# Fitting a nanobody to GlvR

The binder covers a largely helical surface, edged by loops, on the HTH-type transcriptional regulator GlvR from Thomasclavelia ramosa. All structures and outcomes here are computed predictions, not assay results.

Target sequence: MLINQLDDEIIKNLSQSELYILHYVYDHPDEVIDMSIQELAKAVAFSSATILRFCKKLNFSGFAEFKFALKQQNKEIANLKKPISSMDSITSLYDDID

Starting nanobody, the first lead: QVQLVESGGGLVQAGDSLRLSCAASGRTFEVLLSGWFRQALGKEREFVAVIIWSIGYTYYTDSVKGRFTISRDNAKNTVYLQMNSLKPEDTAVYYCARLDFDVSDDGSGIEFTNYWGQGTQVTVSS

Folding the sequences together gives this model.
């Protein structure tokens, strides 16, 4: 998860702009994974260079690696939901009754 | 104007606990960061603890790790400092601080504002 990339040295070195980007990403996680770096830069009112510095401070090589980590976080949250295979079995039983 | 008001300070014995509160009065803004600083007599103000508001990440100066806990209550717009196992070295005026943000009316920029409280005295006798 992205919070696991944070440590005290990273936090000490985040600028106000980078703290806002962190806030924005956590507040819009599903939207950010579908954005280009230019789209995110527009959404947070900063430059693409600022976005890149943010990613590198979190120890990613760039925005693409950052987005991959965010997508994996979203998948982990979604995978905590109930399995679908048991619903298919129940649906089959209802069809036989009718 | 936003004003930060600290409360919960006082005189205690070594080993005691105190809970400081910092409430914002006035107009509510979006919070990025909230924290506590302290200043002992004759010393420079020093960092104690910080919380990143949206994600709840906390960071502490080494001398208070394991004894102090920063937390927030979104509904009350309040930050707390739970101070356990207090030592005479913790004697200081404690200040809360907050970094807020506001998006400009035309959406073209983000404005950041720092707020500071007036401070509350904590005195720990040996």
């Amino acid at each position: 998860m992205l919070i696991n990339q944070l440590d005290d040295e990273i936090i000490k070195n985040l600028s106000q702009s980078e703290l806002y980007i962190l806030h924005y990403v956590y507040d819009h996680p599903d939207e950010v994974i579908d954005m280009s770096i230019q789209e995110l830069a527009k959404a947070v009112a900063f430059s693409s260079a600022t976005i890149l510095r943010f990613c590198k401070k979190l120890n990613f090589s760039g925005f693409a690696e950052f987005k991959f980590a965010l997508k994996q976080q979203n998948k982990e949250i979604a995978n905590l939901k109930k399995p679908i295979s048991s619903m298919d079995s129940i649906t089959s039983l209802y069809d036989d009754i009718d | 104007q936003v004003q930060l008001v600290e409360s919960g300070g006082g005189l205690v014995q070594a080993g005691d606990s105190l809970r400081l509160s910092c409430a914002a009065s006035g107009r509510t803004f979006e919070v990025l960061l909230s924290g506590w600083f302290r200043q002992a007599l004759g010393k420079e103000r020093e960092f104690v603890a910080v919380i990143i508001w949206s994600i709840g990440y906390t960071y502490y100066t080494d001398s208070v790790k394991g004894r102090f806990t920063i937390s927030r209550d979104n509904a009350k717009n309040t930050v707390y400092l739970q101070m356990n196992s207090l030592k005479p070295e913790d004697t200081a005026v404690y200040y809360c601080a907050r970094l807020d943000f506001d998006v400009s009316d035309d959406g073209s920029g983000i404005e950041f504002t720092n707020y500071w409280g007036q401070g509350t005295q904590v005195t720990v006798s040996s």

Residues are numbered sequentially along each chain, not by an antibody scheme. Mutations are always in the nanobody, whose binding loops are CDR1, CDR2 and CDR3.

## Candidate 1

Problem: With glutamate in place of Ile55 and isoleucine in place of Phe101, where does this candidate land relative to the current lead?

Solution: Far below it, with no reliable pose predicted. Ile55 (CDR2) originally touches target Tyr26, and Phe101 (CDR3) meets target Tyr20 and His23. Adding charge or removing a ring could each disturb these aromatic contacts.

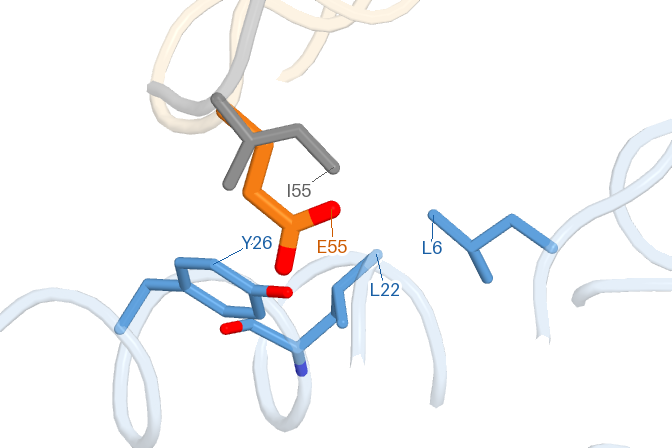
Glutamate in place of Ile55, overlaid on the earlier pose near target Leu22 and Tyr26, with the old side chain gray, the new orange and target residues blue. Each close-up shows one of several predicted models, with close polar atoms joined by dashes; the text goes by what most predictions agree on, which may be fewer bonds.

## Candidate 2

Problem: Do leucine in place of Tyr59 and glutamine in place of Phe112 do anything to binding?

Solution: Yes, predicted binding weakens sharply, and placement becomes uncertain. Tyr59 (CDR2) lies against target Asp8 and Lys12, while Phe112 (CDR3) spans target Gln16, Ser17, Tyr20 and Phe46. Polar glutamine may replace that broad ring poorly, though either mutation could be responsible.

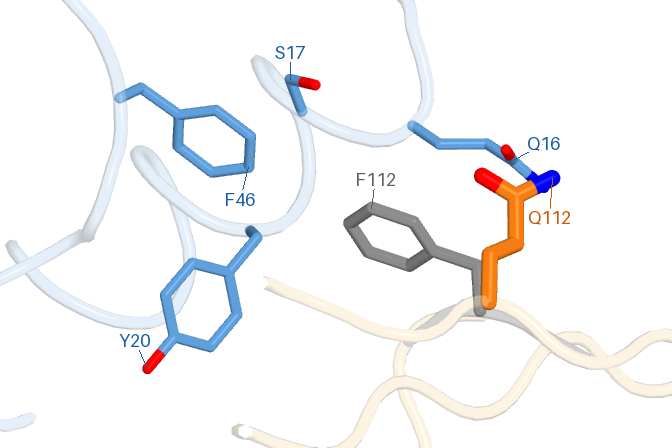
Glutamine in place of Phe112, overlaid on the earlier pose near target Tyr20 and Phe46.

## Candidate 3

Problem: What affinity change is expected from leucine in place of Ile55 and isoleucine in place of Leu99?

Solution: A large predicted decrease, without a dependable pose. The lead's Ile55 meets target Tyr26, and its Leu99 (CDR3) meets target Gln16. Both mutations merely move a branch point, so shape may matter at one or both sites.

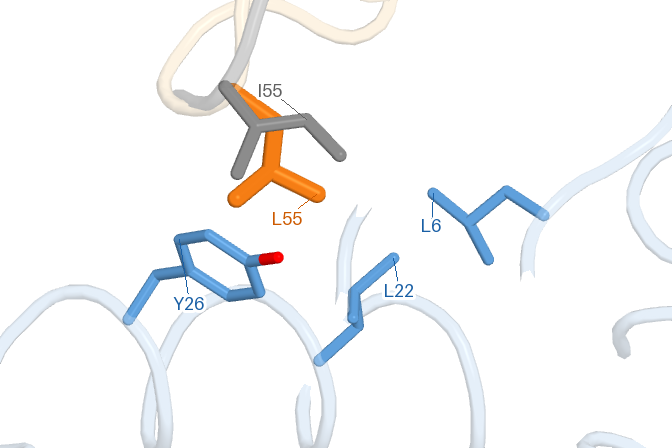
Leucine in place of Ile55, overlaid on the earlier pose near target Leu22 and Tyr26.

## Candidate 4

Problem: In what direction, if any, would arginine in place of Tyr57 and leucine in place of Ile110 move binding?

Solution: Steeply downward in the prediction, which finds no trustworthy pose. Tyr57 (CDR2) contacts target Leu6, Asp7 and Ile11 and hydrogen-bonds to Asp8, including its backbone. Ile110 (CDR3) meets target Tyr20 and Phe46. Flexible arginine may not reproduce tyrosine's fit, despite the nearby acids.

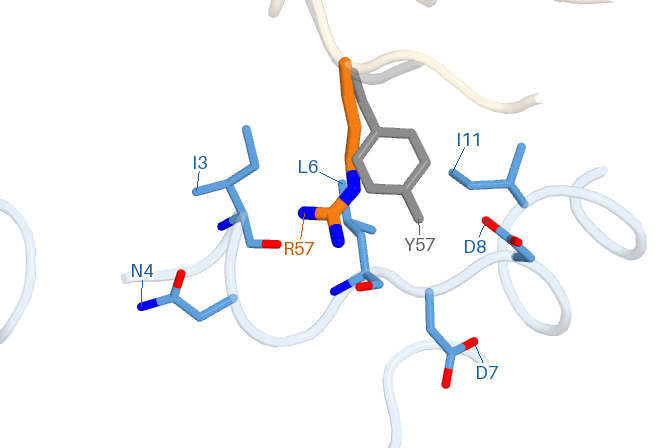
Arginine in place of Tyr57, overlaid on the earlier pose near target Asp7, Asp8 and Ile11.

## Candidate 5

Problem: Where do phenylalanine in place of Leu32 and tryptophan in place of Ile55 put the design?

Solution: Far below the current lead, with no convincing modelled pose. Leu32 (CDR1) nestles against target Leu19, Tyr20 and His23, and Ile55 against target Tyr26. Either larger ring could crowd this helix.

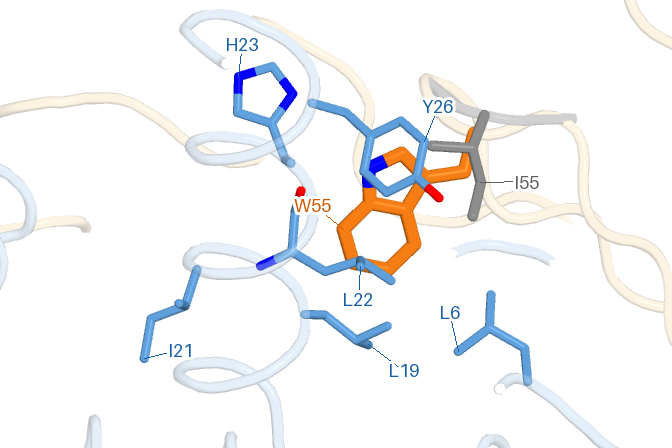
Tryptophan in place of Ile55, overlaid on the earlier pose near target Leu22, His23 and Tyr26.

## Candidate 6

Problem: Do leucine in place of Ile55 and arginine in place of Tyr57 affect binding at all?

Solution: Yes, it is predicted to weaken greatly, and the pose is unresolved. The mutations disturb the residues that meet target Tyr26 and Asp8, respectively. Arginine at 57 again accompanies a collapse, suggesting that tyrosine's hydrogen bonds matter, although leucine at 55 is also a repeat suspect.

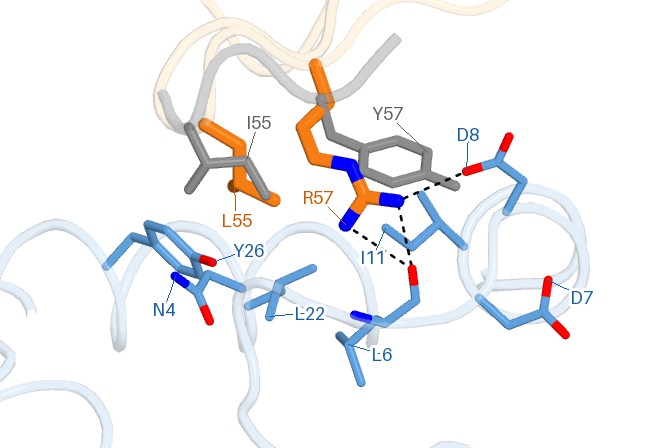
Arginine in place of Tyr57 and leucine in place of Ile55, with target Asp8, Ile11 and Tyr26.

## Candidate 7

Problem: How should affinity change with leucine in place of Tyr59 and threonine in place of Asn114?

Solution: An increase is predicted, and this becomes the current lead, carrying both mutations forward. Leu59 keeps tyrosine's contacts with target Asp8 and Lys12. Thr114 (CDR3) gives up asparagine's faint touch on target Gln16, while binder Ile55 gains target Ile3. Neither mutation can be credited alone, but leucine's acceptability points to glutamine at 112 as candidate 2's likely problem.

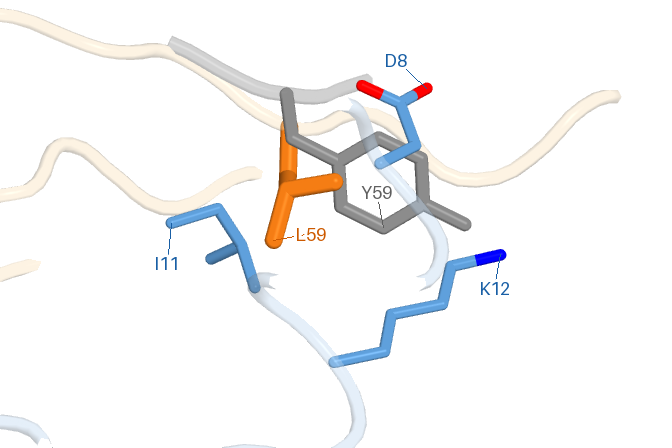
Leucine in place of Tyr59, with target Asp8, Ile11 and Lys12.

## Candidate 8

Problem: Which way would histidine in place of Leu59 and serine in place of Gly107 move binding?

Solution: Far downward, by prediction. His59 retains target Asp8 and Lys12 and adds a hydrogen bond to Asp8. Ser107 (CDR3) loses glycine's marginal contact with target Ala45, the pose shifts, and binder Ile55 leaves target Ile3. An added hydrogen bond need not mean a better design.

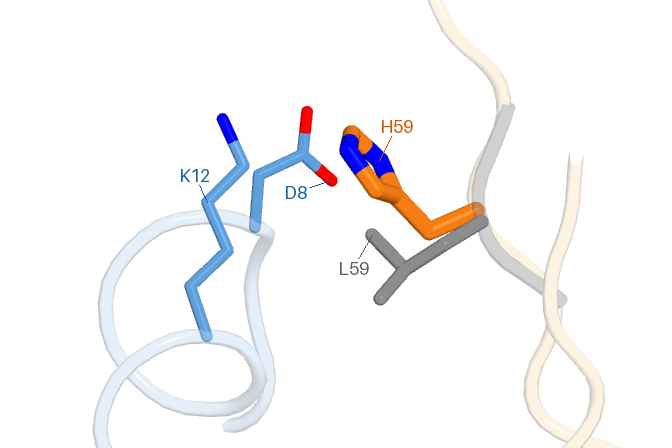
Histidine in place of Leu59 near target Asp8 and Lys12, with the old binder overlaid on the new pose.

## Candidate 9

Problem: With isoleucine in place of Leu99 and aspartate in place of Phe112, where does this candidate land?

Solution: Far below the current lead, lacking a credible predicted pose. Leu99 and Phe112 both meet target Gln16, and the ring also reaches target Tyr20 and Phe46. Burying aspartate there is probably costly, though isoleucine at 99 also features in an earlier collapse.

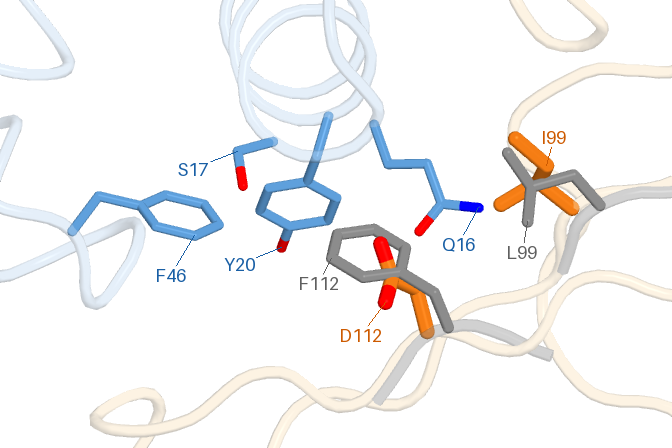
Aspartate in place of Phe112 and isoleucine in place of Leu99, with target Gln16, Tyr20 and Phe46.

## Candidate 10

Problem: Do alanine in place of Ser54 and proline in place of Ile110 do anything to binding?

Solution: Yes, they strengthen predicted binding, and both are carried into the new lead. Ser54 (CDR2) only grazes target His23 and Tyr26, whereas alanine settles against His23. Pro110 retains target Tyr20 and Phe46. Binder Val103 gains target Tyr20, while Ile55 loses target Ile3. Alanine's nonpolar fit or proline's stiffening of CDR3 could explain the gain.

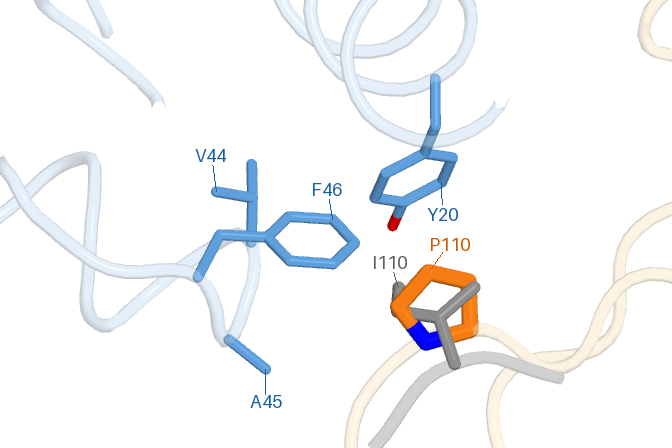
Proline in place of Ile110, with target Tyr20 and Phe46.

## Candidate 11

Problem: What affinity change is expected from phenylalanine in place of Leu59 and serine in place of Gly109?

Solution: A predicted decrease. Leu59 now contacts target Asp8, Ile11 and Lys12, and phenylalanine drops Asp8. Gly109 (CDR3) skims target Val44 and Ala45, whereas serine hydrogen-bonds to the Ala45 backbone and touches Phe46. The pose shifts, perhaps offsetting these additions.

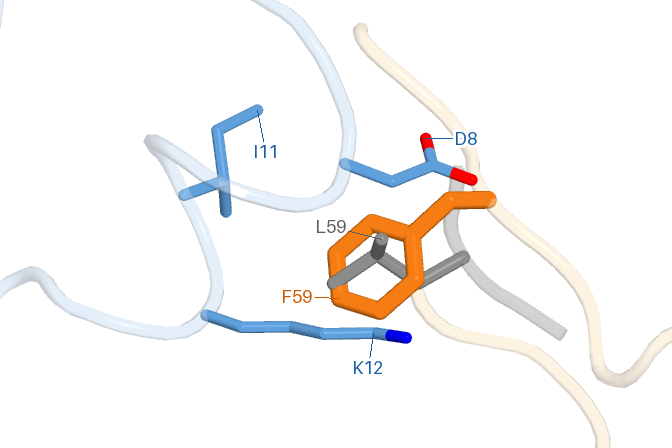
Phenylalanine in place of Leu59, with target Asp8, Ile11 and Lys12.

## Candidate 12

Problem: In what direction would tyrosine in place of Leu33 and leucine in place of Ile55 move binding?

Solution: Predicted binding stays put, so the current lead remains. Tyr33 (CDR1) firms up a faint contact with target Leu19, and Leu55 adds target Leu22 to Tyr26. Leucine at 55 is tolerated here, shifting suspicion toward its partners in candidates 3 and 6, though the lead has since changed.

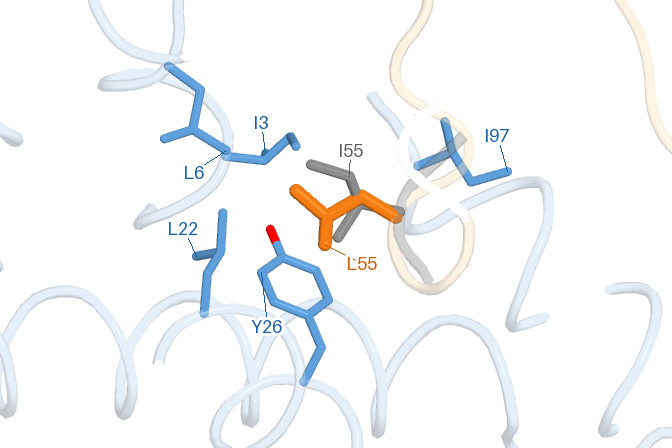
Leucine in place of Ile55, with target Leu22 and Tyr26.

## Candidate 13

Problem: Where do glycine in place of Ile52 and tyrosine in place of Ser108 put the design?

Solution: Far below the current lead in the prediction. Gly52 (CDR2) loses isoleucine's contact with target Ile11, and Tyr108 (CDR3), like serine, only brushes target Ala45. The pose shifts: binder Ile55 gains target Leu22, but Tyr57 loses target Asp7 and its hydrogen bonds to Asp8. Ile52 may therefore help position Tyr57.

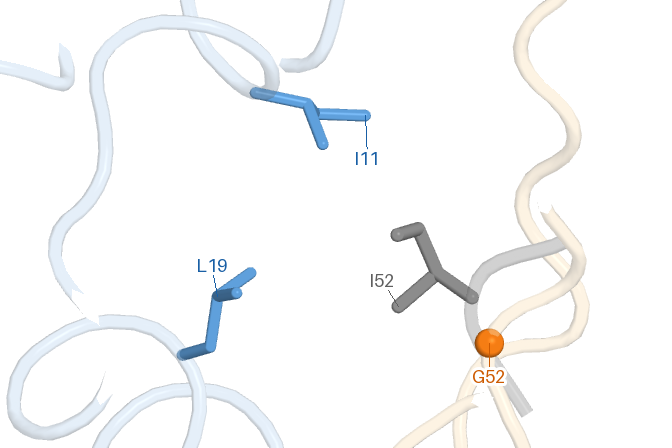
Glycine in place of Ile52, with target Ile11 and Leu19.

## Candidate 14

Problem: Do isoleucine in place of Leu32 and serine in place of Gly56 change binding at all?

Solution: Not really; the pair is predicted to be neutral and is not kept. Despite a shifted pose, Ile32 preserves contact with target Leu19, Tyr20 and His23, as suits a similarly sized nonpolar residue. Position 56 (CDR2) has no consistent target contact either way.

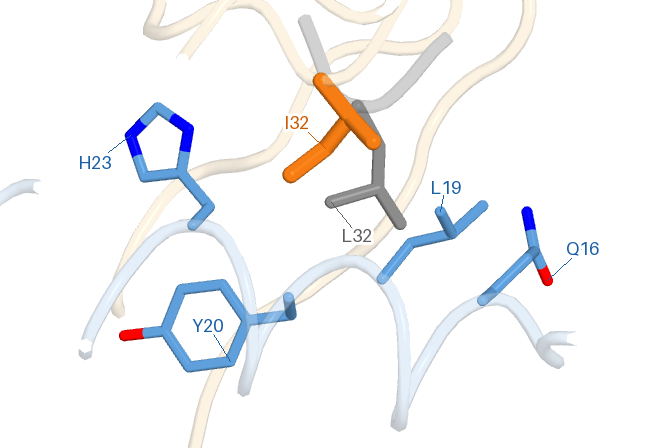
Isoleucine in place of Leu32, with target Leu19, Tyr20 and His23.

## Candidate 15

Problem: How should affinity respond to glutamine in place of Ala54 and histidine in place of Leu59?

Solution: With a predicted decrease. Gln54 trades alanine's close contact with target His23 for glancing ones with His23, Tyr26 and Asp27. His59 hydrogen-bonds to target Asp8 but loses Ile11 and Lys12. Binder Leu33 gains target Leu19, yet the lost packing seems to matter more.

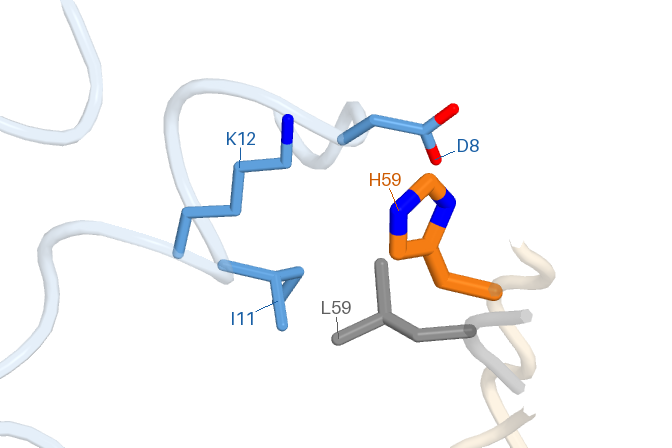
Histidine in place of Leu59, with target Asp8, Ile11 and Lys12.

## Candidate 16

Problem: Which way, if any, would leucine in place of Ile52 and asparagine in place of Leu99 move binding?

Solution: Neither way in the prediction, so the current lead stands. Leu52 adds target Leu19 to Ile11, and Asn99 replaces packing against target Gln16 with a hydrogen bond. As the pose shifts, binder Ile55 gains target Leu22, Val103 loses target Tyr20, and Phe112 loses target Ser17 and Phe46. Gains and losses may cancel.

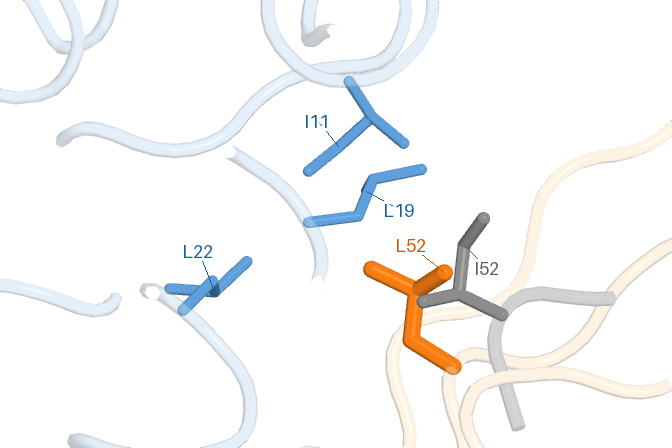
Leucine in place of Ile52, with target Ile11, Leu19 and Leu22.

## Candidate 17

Problem: With glutamate in place of Ser108 and aspartate in place of Phe112, where does this candidate land?

Solution: Far below the current lead, with no secure placement predicted. Ser108 hardly reaches target Ala45, whereas Phe112 contacts target Gln16, Ser17, Tyr20 and Phe46. Every candidate that replaces this ring collapses, making its loss the likelier cause.

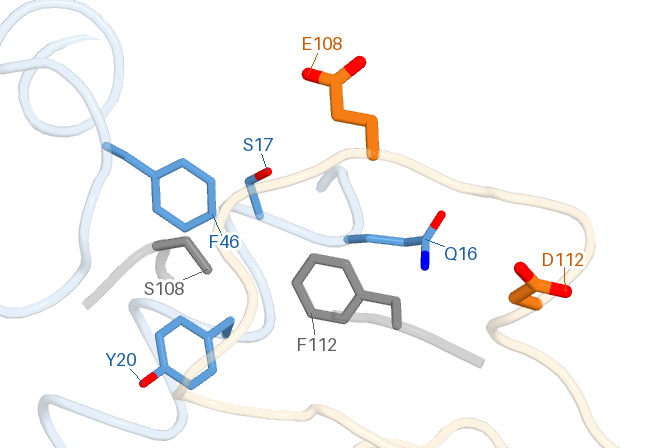
Aspartate in place of Phe112 and glutamate in place of Ser108, overlaid on the earlier pose near target Tyr20 and Phe46.

## Candidate 18

Problem: Do tyrosine in place of Leu32 and asparagine in place of Tyr57 do anything to binding?

Solution: Yes, predicted binding weakens drastically, leaving the pose uncertain. Tyrosine may be too bulky for Leu32's spot against target Leu19, Tyr20 and His23. Asparagine may be too short to combine Tyr57's contact with target Ile11 and its hydrogen bonds to Asp8.

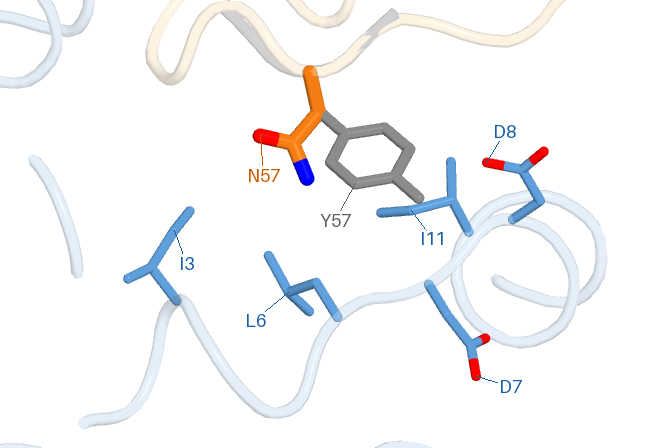
Asparagine in place of Tyr57, overlaid on the earlier pose near target Asp8 and Ile11.

## Candidate 19

Problem: What affinity change is expected from tryptophan in place of Gly56 and leucine in place of Gly109?

Solution: A predicted decrease. Trp56, like glycine, finds no lasting target contact. Leu109 rests against target Ala45 and Phe46, where glycine only skims Val44 and Ala45. The contacts do not explain the decline; lost glycine flexibility is one possibility.

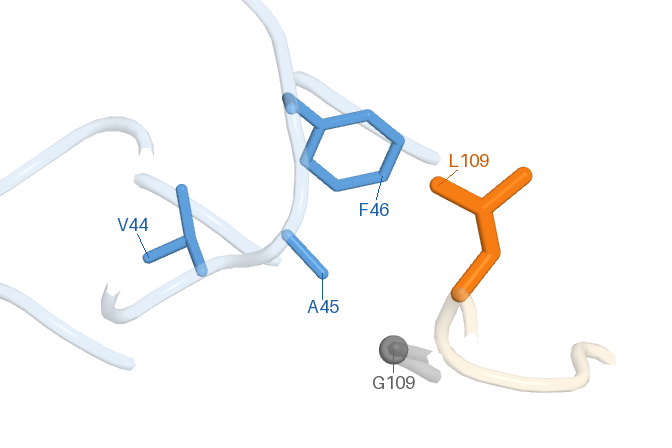
Leucine in place of Gly109, with target Val44, Ala45 and Phe46.

## What this target wants

The best design is candidate 10, with alanine in place of Ser54, leucine in place of Tyr59, proline in place of Ile110 and threonine in place of Asn114. It is predicted to bind far better than the start, with moderate confidence in its interface.

Final sequence: QVQLVESGGGLVQAGDSLRLSCAASGRTFEVLLSGWFRQALGKEREFVAVIIWAIGYTLYTDSVKGRFTISRDNAKNTVYLQMNSLKPEDTAVYYCARLDFDVSDDGSGPEFTTYWGQGTQVTVSS

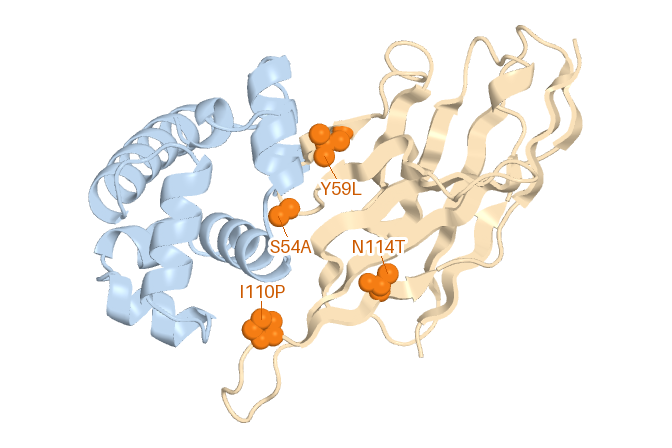
The final complex, with the target pale blue, the binder pale orange and side chains that differ from the start as orange spheres.

Around target Asp8 and Ile11, the predictions favor binder Tyr57 for hydrogen bonding and packing, with isoleucine or leucine at 52 and leucine at 59. Framework Lys65, never varied, forms a salt bridge to target Asp8.

Across target Leu19, Tyr20, His23 and Tyr26, they favor medium aliphatic binder residues at 32 and 55, a small alanine at 54, and retaining Phe101 and Val103. Binder Phe112 and Pro110 cover target Tyr20 and Phe46, while Leu99 meets target Gln16, where asparagine also appears tolerable.

The predictions discourage replacing binder Tyr57 or Phe112, aromatic rings at 32, glutamate or tryptophan at 55, glycine at 52, histidine or phenylalanine at 59, isoleucine at 99, and enlarging Gly107 or Gly109. Because every mutation comes paired with another, these preferences remain inferences.